# Reading an antibody interface with an Acinetobacter ABM protein

Our target is an ABM domain-containing protein from Acinetobacter. The site we are looking at spans strands, helices and connecting loops, and mixes hydrophobic side chains with charged and polar ones.

Here is the target sequence, which may be one domain of the protein: MVKLSGQLICESEQELNIVIKCLPEHIKLTRQEQGCVSFEVKQSQNPLIWDVHEVFENRQSFENHQRRISGSVWGIKTQHIQRLYEITLD

And here is the starting antibody Fv: VH: QVQLVQSGAEVKKPGASVKVSCKASGYNIYTSLMNWMRQAPGQGLEWMGWILPKAGRTKYADKFQGRVTFTLDTSISTAYMELSRLRSDDTAVYYCARFNRYVNALDYWGQGTLVTVSS VL: DVVMTQSPLSLPVTLGQPASISCRSSQSLDLLLGYGHLHWYLQKPGQSPQLLIYKISDRFSGVPDRFSGSGSGTDFTLKISRVEAEDVGVYYCMQNTMNPYTFGQGTKLEIK

This is the structural model for those sequences.
């Protein structure tokens, strides 16, 4: 299992609007990937902060996910939004 | 220009606490990650953790959990690291460093603060 | 914890000659594209560390083009094409892909 948890932290309303616009498609595509066990991105009590929890079956499926998002609309438009993530490998 | 200026050297006895300050200029300390590292004499660098004030989040390396506290006073653009229950192997130079999210790295470092713990 | 192992630990070099420093991680660092990576720092004598190379191969602002980085997975290299006197110090690789963030043990570069 590969588990990722943490926060996506918008610095401005502009960054928040990018997340709001792009996130629905990103969630849909991620949940359709082989090996995606769970994928949760939820806005916290602070509207600029998003709580992220991801679980993938194995390292390969997580790497496939990372490759897909690097060239995606989500990956390109959100690449500079601050991320505070922790990864646990089994 | 980005600058991080740390407080001066300190000498402490075992069991005491130390609080190192790191004053930032040239950027917004509230919205940026501040990292803390240390370097024992003649040794390599060791990461202690980070604070992000805007998120209300901190992360401490496990070996320091329970002994270290990061705080920040945004009104004077100053970050603090407090290490308690000092022991002789805490003797080190302590550094603050800014995380630059555009390069995903620690780009600017403070000058360092020597903390000496001696019995 | 991800262990970062540098080689060599001591690197005497003649002025104007090339230098190469190896860094190996105990786990692959390819997991997070764009959010954490392998970086290189130089700590000159009596100074704090300064960023040289970020994201494996990108030179930080003001870093001369004689410095280059390469690598992937677990194996990374810093190269200096022509060593100058100002390059003396201890070089560290550092990873922030996984917690805790970890540094290599350092490579001391000296002019012989």
């Amino acid at each position: 299992m590969v588990k990722l948890s943490g926060q996506l932290i918008c610095e401005s309303e502009q960054e928040l609007n990018i997340v709001i616009k792009c996130l629905p498609e990103h969630i849909k595509l991620t949940r359709q990937e082989q090996g995606c066990v769970s994928f949760e991105v939820k806005q916290s009590q602070n509207p600029l902060i998003w709580d992220v929890h991801e679980v993938f079956e194995n390292r390969q499926s997580f790497e496939n996910h990372q490759r897909r998002i690097s060239g995606s609309v989500w990956g390109i438009k959100t690449q500079h939004i601050q991320r505070l993530y922790e990864i646990t490998l089994d | 220009q980005v600058q991080l200026v740390q407080s001066g050297a300190e000498v402490k006895k075992p069991g005491a606490s130390v609080k190192v300050s790191c004053k930032a200029s040239g950027y917004n300390i509230y919205t940026s990650l501040m990292n803390w590292m240390r370097q024992a004499p003649g040794q390599g660098l060791e990461w202690m953790g980070w604070i992000l004030p805007k998120a209300g989040r901190t992360k401490y390396a496990d070996k320091f959990q329970g002994r270290v506290t990061f705080t920040l006073d945004t009104s004077i653009s100053t970050a603090y690291m407090e290490l308690s229950r000092l022991r002789s192997d805490d003797t080190a130079v302590y550094y603050c460093a800014r995380f630059n999210r555009y390069v995903n790295a620690l780009d600017y470092w403070g000058q360092g603060t020597l903390v000496t713990v001696s019995s | 914890d991800v262990v970062m192992t540098q080689s060599p630990l001591s690197l005497p070099v003649t002025l104007g000659q090339p230098a190469s420093i190896s860094c190996r991680s105990s786990q692959s660092l390819d997991l997070l594209l764009g959010y954490g990576h392998l970086h290189w720092y130089l700590q000159k004598p009596g100074q704090s560390p300064q960023l040289l190379i970020y994201k494996i191969s990108d030179r930080f602002s003001g870093v001369p083009d004689r410095f280059s980085g390469s690598g992937s997975g677990t194996d990374f290299t810093l190269k200096i094409s022509r060593v100058e006197a100002e390059d003396v110090g201890v070089y560290y690789c550092m990873q922030n892909t996984m917690n805790p963030y970890t540094f290599g043990q350092g490579t001391k570069l000296e002019i012989k």

Every structure and effect on binding here comes from computation, not experiment. Antibody residues are marked VH or VL, unmarked residues belong to the target, and numbering is sequential along each chain. Each candidate is built on and compared with the reference, the best design so far.

## The VH loops at Ile9 and Glu11

We begin with VH A55G, in CDR-H2, where the alanine rests against the target's Ile9. This candidate is expected to be a weaker binder. It yields no reliable bound structure, so we can only infer that losing the methyl group removes a contact or loosens the loop.

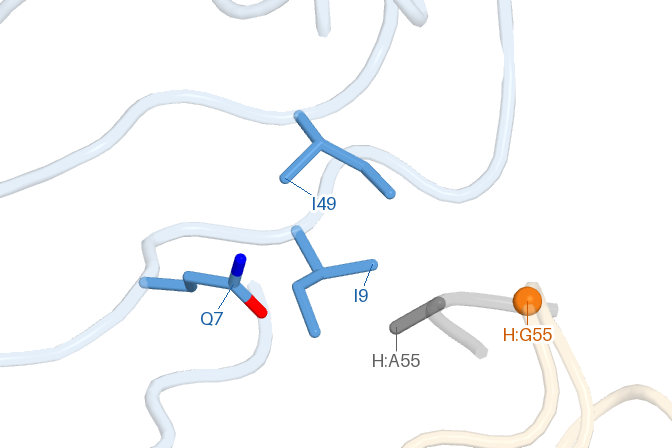
VH A55G is laid onto the reference pose near Gln7, Ile9 and Ile49, with the old side chain gray, the new one orange and target residues blue. Each close-up shows one of several predicted models, with close polar atoms joined by dashes; only those that persist from model to model count as bonds in the text.

Now take VH A55K/R101P. Besides the alanine on Ile9, this replaces a CDR-H3 arginine that forms salt bridges with Glu11 and Glu15 and a hydrogen bond to the His80 backbone. The prediction is a far weaker binder, with no dependable pose. Proline cannot supply those bonds, and lysine may crowd Ile9, but we cannot separate the two effects.

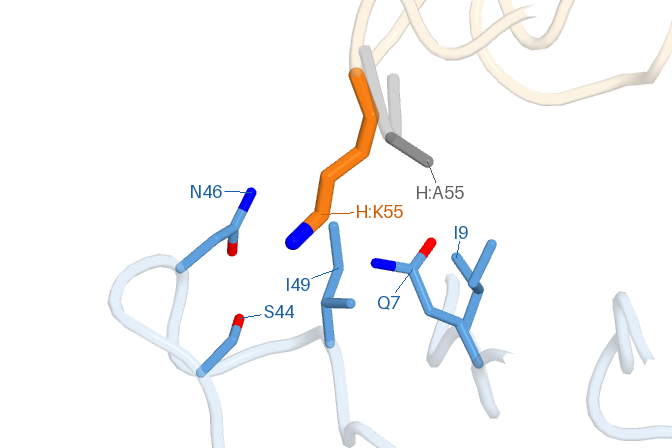
VH A55K is laid onto the reference pose near Ile9, Asn46 and Ile49.

VH R57Y/R101T changes that same arginine along with VH Arg57, which lies against Gln7 and hydrogen-bonds to it. Again we expect a much weaker binder, and its placement is uncertain. Two positive charges are gone, and the one facing the glutamates is plausibly missed.

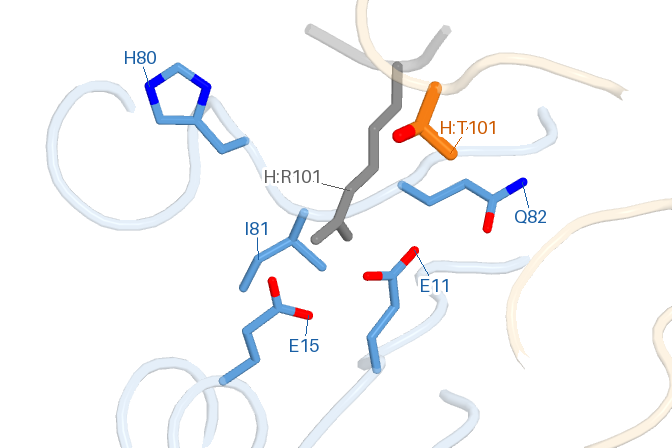
VH R101T is shown with Glu11, Glu15 and His80.

## Around Arg83 and the glutamates

In VL Y35F/I56V, the original tyrosine touches and hydrogen-bonds to Arg83, while the isoleucine has no lasting target contact. Predicted binding is about the same, and we keep the reference. VL Phe35 sits against Arg83 and Tyr85, VL Val56 stays off the target, and VH Ala55 loses contact with Ile9. Ring packing may make up for the missing hydroxyl.

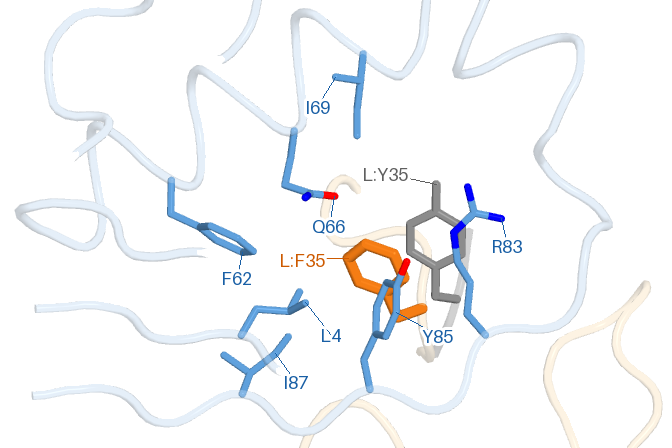
VL Y35F appears among Gln66, Arg83 and Tyr85.

Next comes VH T31K/R101E. The threonine leans on Glu11, and the arginine pairs with Glu11 and Glu15. This should be a far weaker binder, according to the calculation, and no trustworthy pose emerges. A glutamate facing two glutamates suggests repulsion, although the lysine may contribute too.

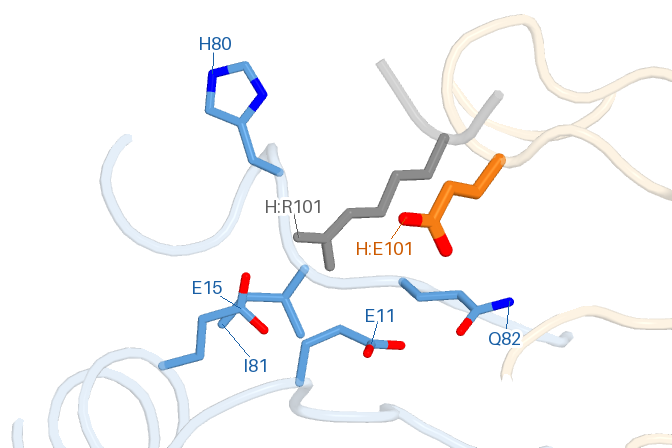
VH R101E is drawn beside Glu11, Glu15 and His80.

Over in CDR-L3, VL N99T replaces an asparagine that only grazes Tyr85 and Glu86. The candidate is expected to be a stronger binder, and it becomes the reference. The threonine hydrogen-bonds to Glu86, probably because its short, branched side chain holds a hydroxyl where the carboxylate can accept it.

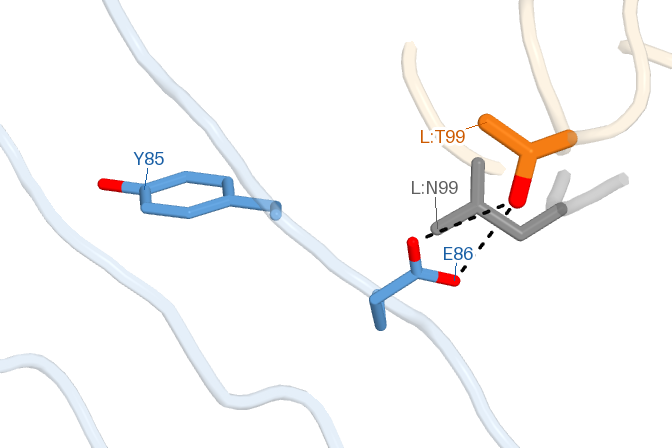
VL N99T is shown next to Tyr85 and Glu86.

## The hydrophobic surfaces at Leu84 and Phe62

Consider VH L52W, at a leucine that lies against Leu84 in our reference. We get a far weaker predicted binder. There is no reliable structure to inspect, but tryptophan is much bulkier and may not fit against the strand.

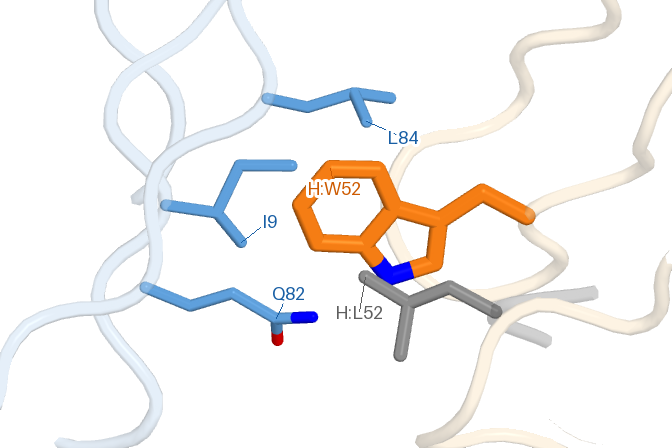
VH L52W is seen with Ile9, Gln82 and Leu84.

VL L31N exchanges a CDR-L1 leucine that touches Phe62. A weaker binder is expected. The asparagine contacts Glu63 instead, and VL Thr99 loses its bond to Glu86. A polar amide is presumably a poor substitute for leucine beside an aromatic ring.

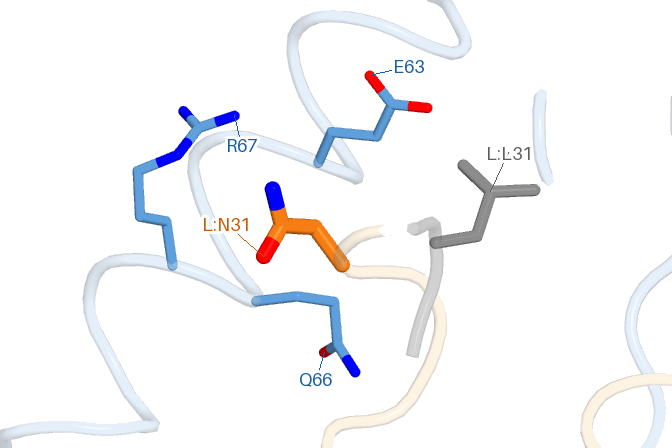
VL L31N is shown near Glu63, Gln66 and Arg67, with the reference laid onto the new pose.

With VH W50V/A55V, we change the tryptophan on Leu84 and the alanine on Ile9. The pair is predicted to weaken binding. The antibody shifts: VH Val50 still reaches Leu84, but VH Val55 meets Asn46 and Ile49. New contacts appear, including a salt bridge from VH Arg57 to Asp51, while the hydrogen bonds to Gln7 and Glu86 disappear and VH Leu33 leaves Leu84. The altered side-chain sizes may seat the whole antibody less well.

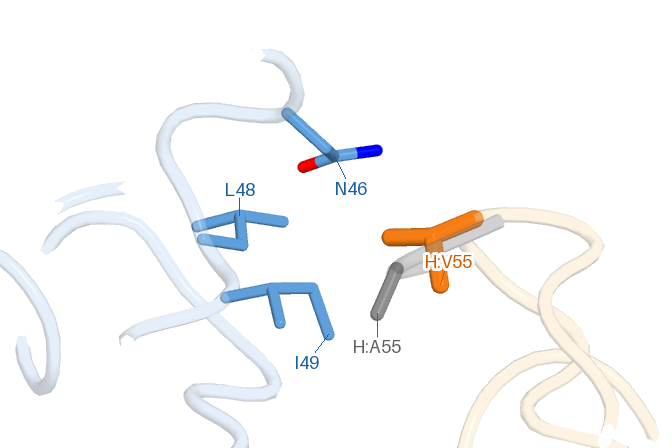
VH A55V is shown near Asn46, Leu48 and Ile49, with the reference laid onto the new pose.

## The strands and the His80 loop

In VH R57S/F99T, the outgoing arginine bonds to Gln7 and touches Leu84, and the phenylalanine just brushes Gln82. Here the expectation is a much weaker binder, without a settled pose. Both replacements are smaller, so together they may leave the strands poorly covered.

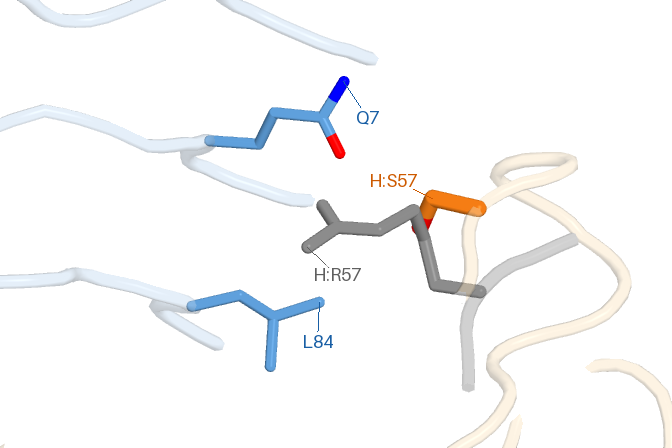
VH R57S appears with Gln7 and Leu84.

Now we combine VH R101K with VL T97L. The arginine engages Glu11, Glu15 and the His80 backbone; the threonine has no consistent partner. This candidate is expected to be a stronger binder, and both replacements carry forward. Lysine keeps those interactions and also lies against His80, while VL Leu97 skims Ile87 and VH Thr31 loses contact with Glu11. Keeping the positive charge probably preserves the fit to the glutamates, but either replacement could supply the gain.

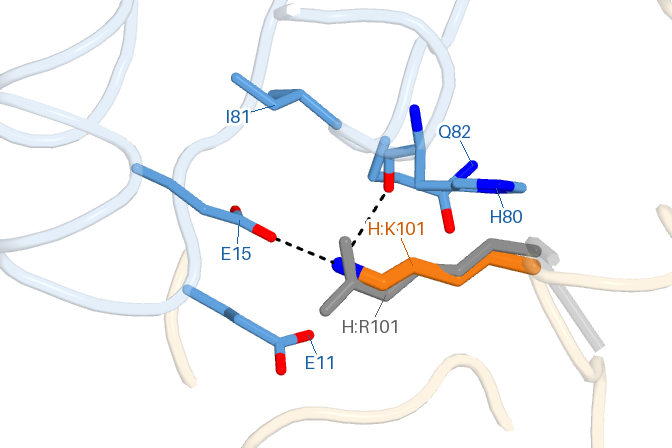
VH R101K is drawn with Glu11, Glu15 and His80.

## The helix at Phe62 and the Glu11 loop

VH Y102L comes with VL L32T. The tyrosine rests on His80, and the leucine contacts both Phe62 and Ile87. Predicted binding falls sharply, and the complex cannot be placed with confidence. Losing an aromatic ring at one spot, adding polarity at a hydrophobic one, or both could be responsible.

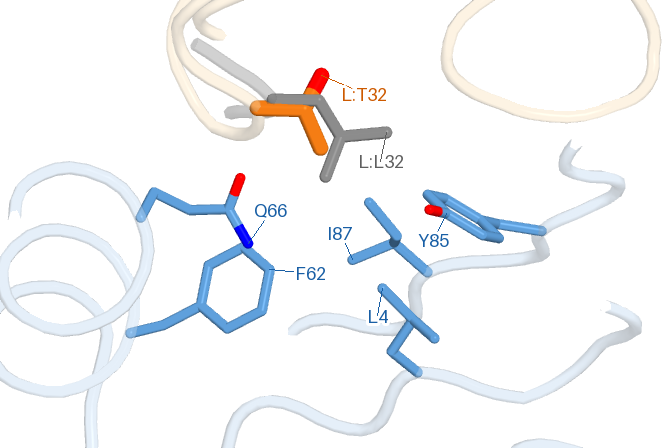
VL L32T is shown among Phe62, Tyr85 and Ile87.

One position along, VL L33P replaces a leucine lying against Gln66 and Arg67. We expect a weaker binder. Proline retains only the Gln66 contact, and its shorter reach or constrained backbone may suit this loop poorly.

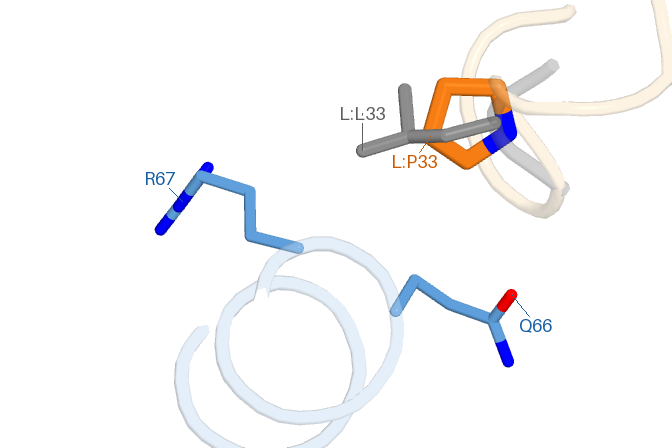
VL L33P is seen beside Gln66 and Arg67.

What about VH T31L, in CDR-H1? In the current reference, this threonine has no persistent target contact. The candidate comes out as a stronger predicted binder and takes over as the reference. Yet the leucine makes only glancing contact with Glu11, so the contacts do not explain the gain.

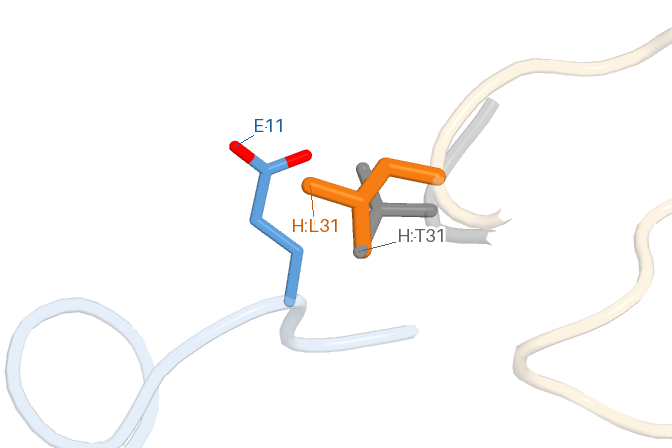
VH T31L is shown with Glu11.

We then pair VH K54H with VL S28Q. The lysine sits against Glu11, and the serine scarcely reaches Arg59. A stronger binder is expected, so we keep both. Histidine maintains the Glu11 contact, and glutamine hydrogen-bonds to Arg59. The VL Leu33 backbone gains a bond to Gln66, and VL Tyr35 gains one to the Gln79 backbone, although VL Leu31 leaves Phe62 and VL Met98 leaves Leu89. A better hydrogen-bonded CDR-L1 may be the reason, but neither replacement is tested alone.

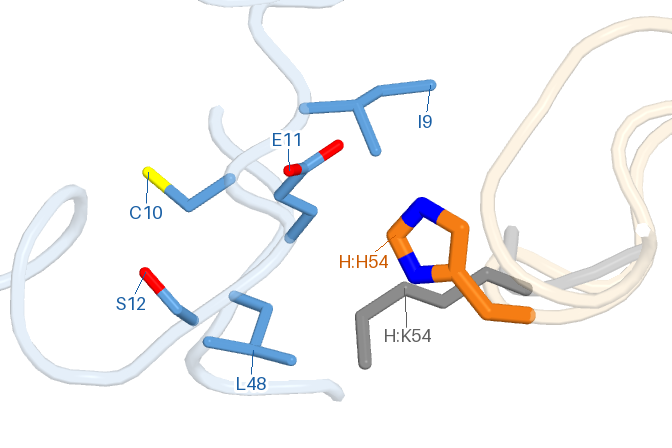
VH K54H appears near Ile9, Cys10 and Glu11.

## The strands at Glu86 and Gln7

Take VH W50Y with VL T99M. The tryptophan contacts Leu84, while the threonine touches and hydrogen-bonds to Glu86. This is predicted to be a far weaker binder. Tyrosine still meets Leu84, but methionine hardly touches Glu86. Elsewhere, VH His54 trades Glu11 for Cys10, Leu48 and Ile49, and VL Met98 loses Ile87. The missing Glu86 bond is a likely contributor, though the smaller ring at VH position 50 may also matter.

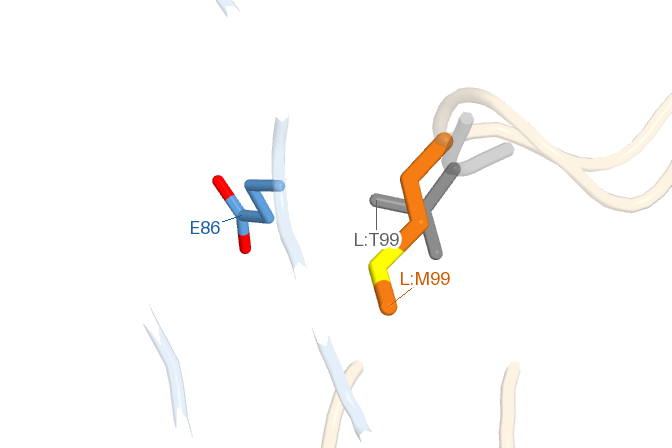
VL T99M is drawn beside Glu86.

VH R57Q with VL Y35L replaces the arginine bonded to Gln7 and the tyrosine bonded to Arg83 and the Gln79 backbone. The candidate is expected to be a weaker binder. Glutamine keeps the Gln7 bond, whereas leucine makes no stable target contact. That points toward the lost tyrosine, without excluding a role for the arginine's charge.

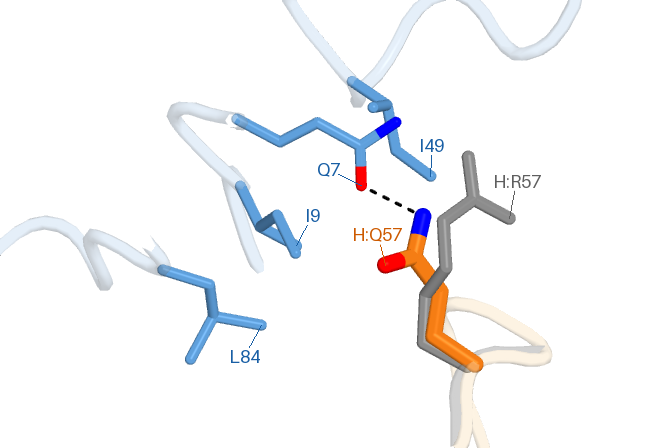
VH R57Q is shown with Gln7, Ile9 and Leu84.

## The whole interface

The best design in this series carries VH T31L/K54H/R101K and VL S28Q/T97L/N99T. It is expected to be a far stronger binder than the start, and its interface is modelled with confidence.

Here is its sequence: VH: QVQLVQSGAEVKKPGASVKVSCKASGYNIYLSLMNWMRQAPGQGLEWMGWILPHAGRTKYADKFQGRVTFTLDTSISTAYMELSRLRSDDTAVYYCARFNKYVNALDYWGQGTLVTVSS VL: DVVMTQSPLSLPVTLGQPASISCRSSQQLDLLLGYGHLHWYLQKPGQSPQLLIYKISDRFSGVPDRFSGSGSGTDFTLKISRVEAEDVGVYYCMQNLMTPYTFGQGTKLEIK

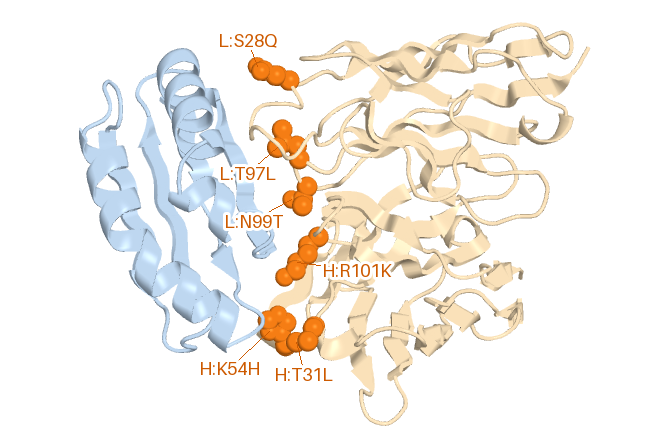
The whole final complex has the target in pale blue, the antibody in pale orange and side chains that differ from the start as orange spheres.

So what does this target want? The predictions favor a positive side chain at VH 101, facing Glu11, Glu15 and the His80 backbone, and a small hydrogen-bond donor, threonine, at VL 99 for Glu86. They favor hydrophobic packing of the appropriate size over Ile9 and Leu84, supplied by VH Leu33, Trp50, Leu52 and Ala55, with VH Tyr102 on His80. Leucine is also preferred at VH 31, for unclear reasons.

In CDR-L1, the favored design keeps leucines at VL 31 to 33, covering the helix, Ile87 and Leu89, and an aromatic ring at VL 35 beside Arg83. Hydrogen bonds from VL Gln28 to Arg59 and from VH Arg57 to Gln7 complete the picture, although the evidence for those positions comes only from paired replacements.

The predictions argue against glycine at VH 55, tryptophan at VH 52, asparagine at VL 31 and proline at VL 33. They also warn against giving up the positive charge at VH 101: every candidate that does so, always alongside another replacement, is expected to be a far weaker binder.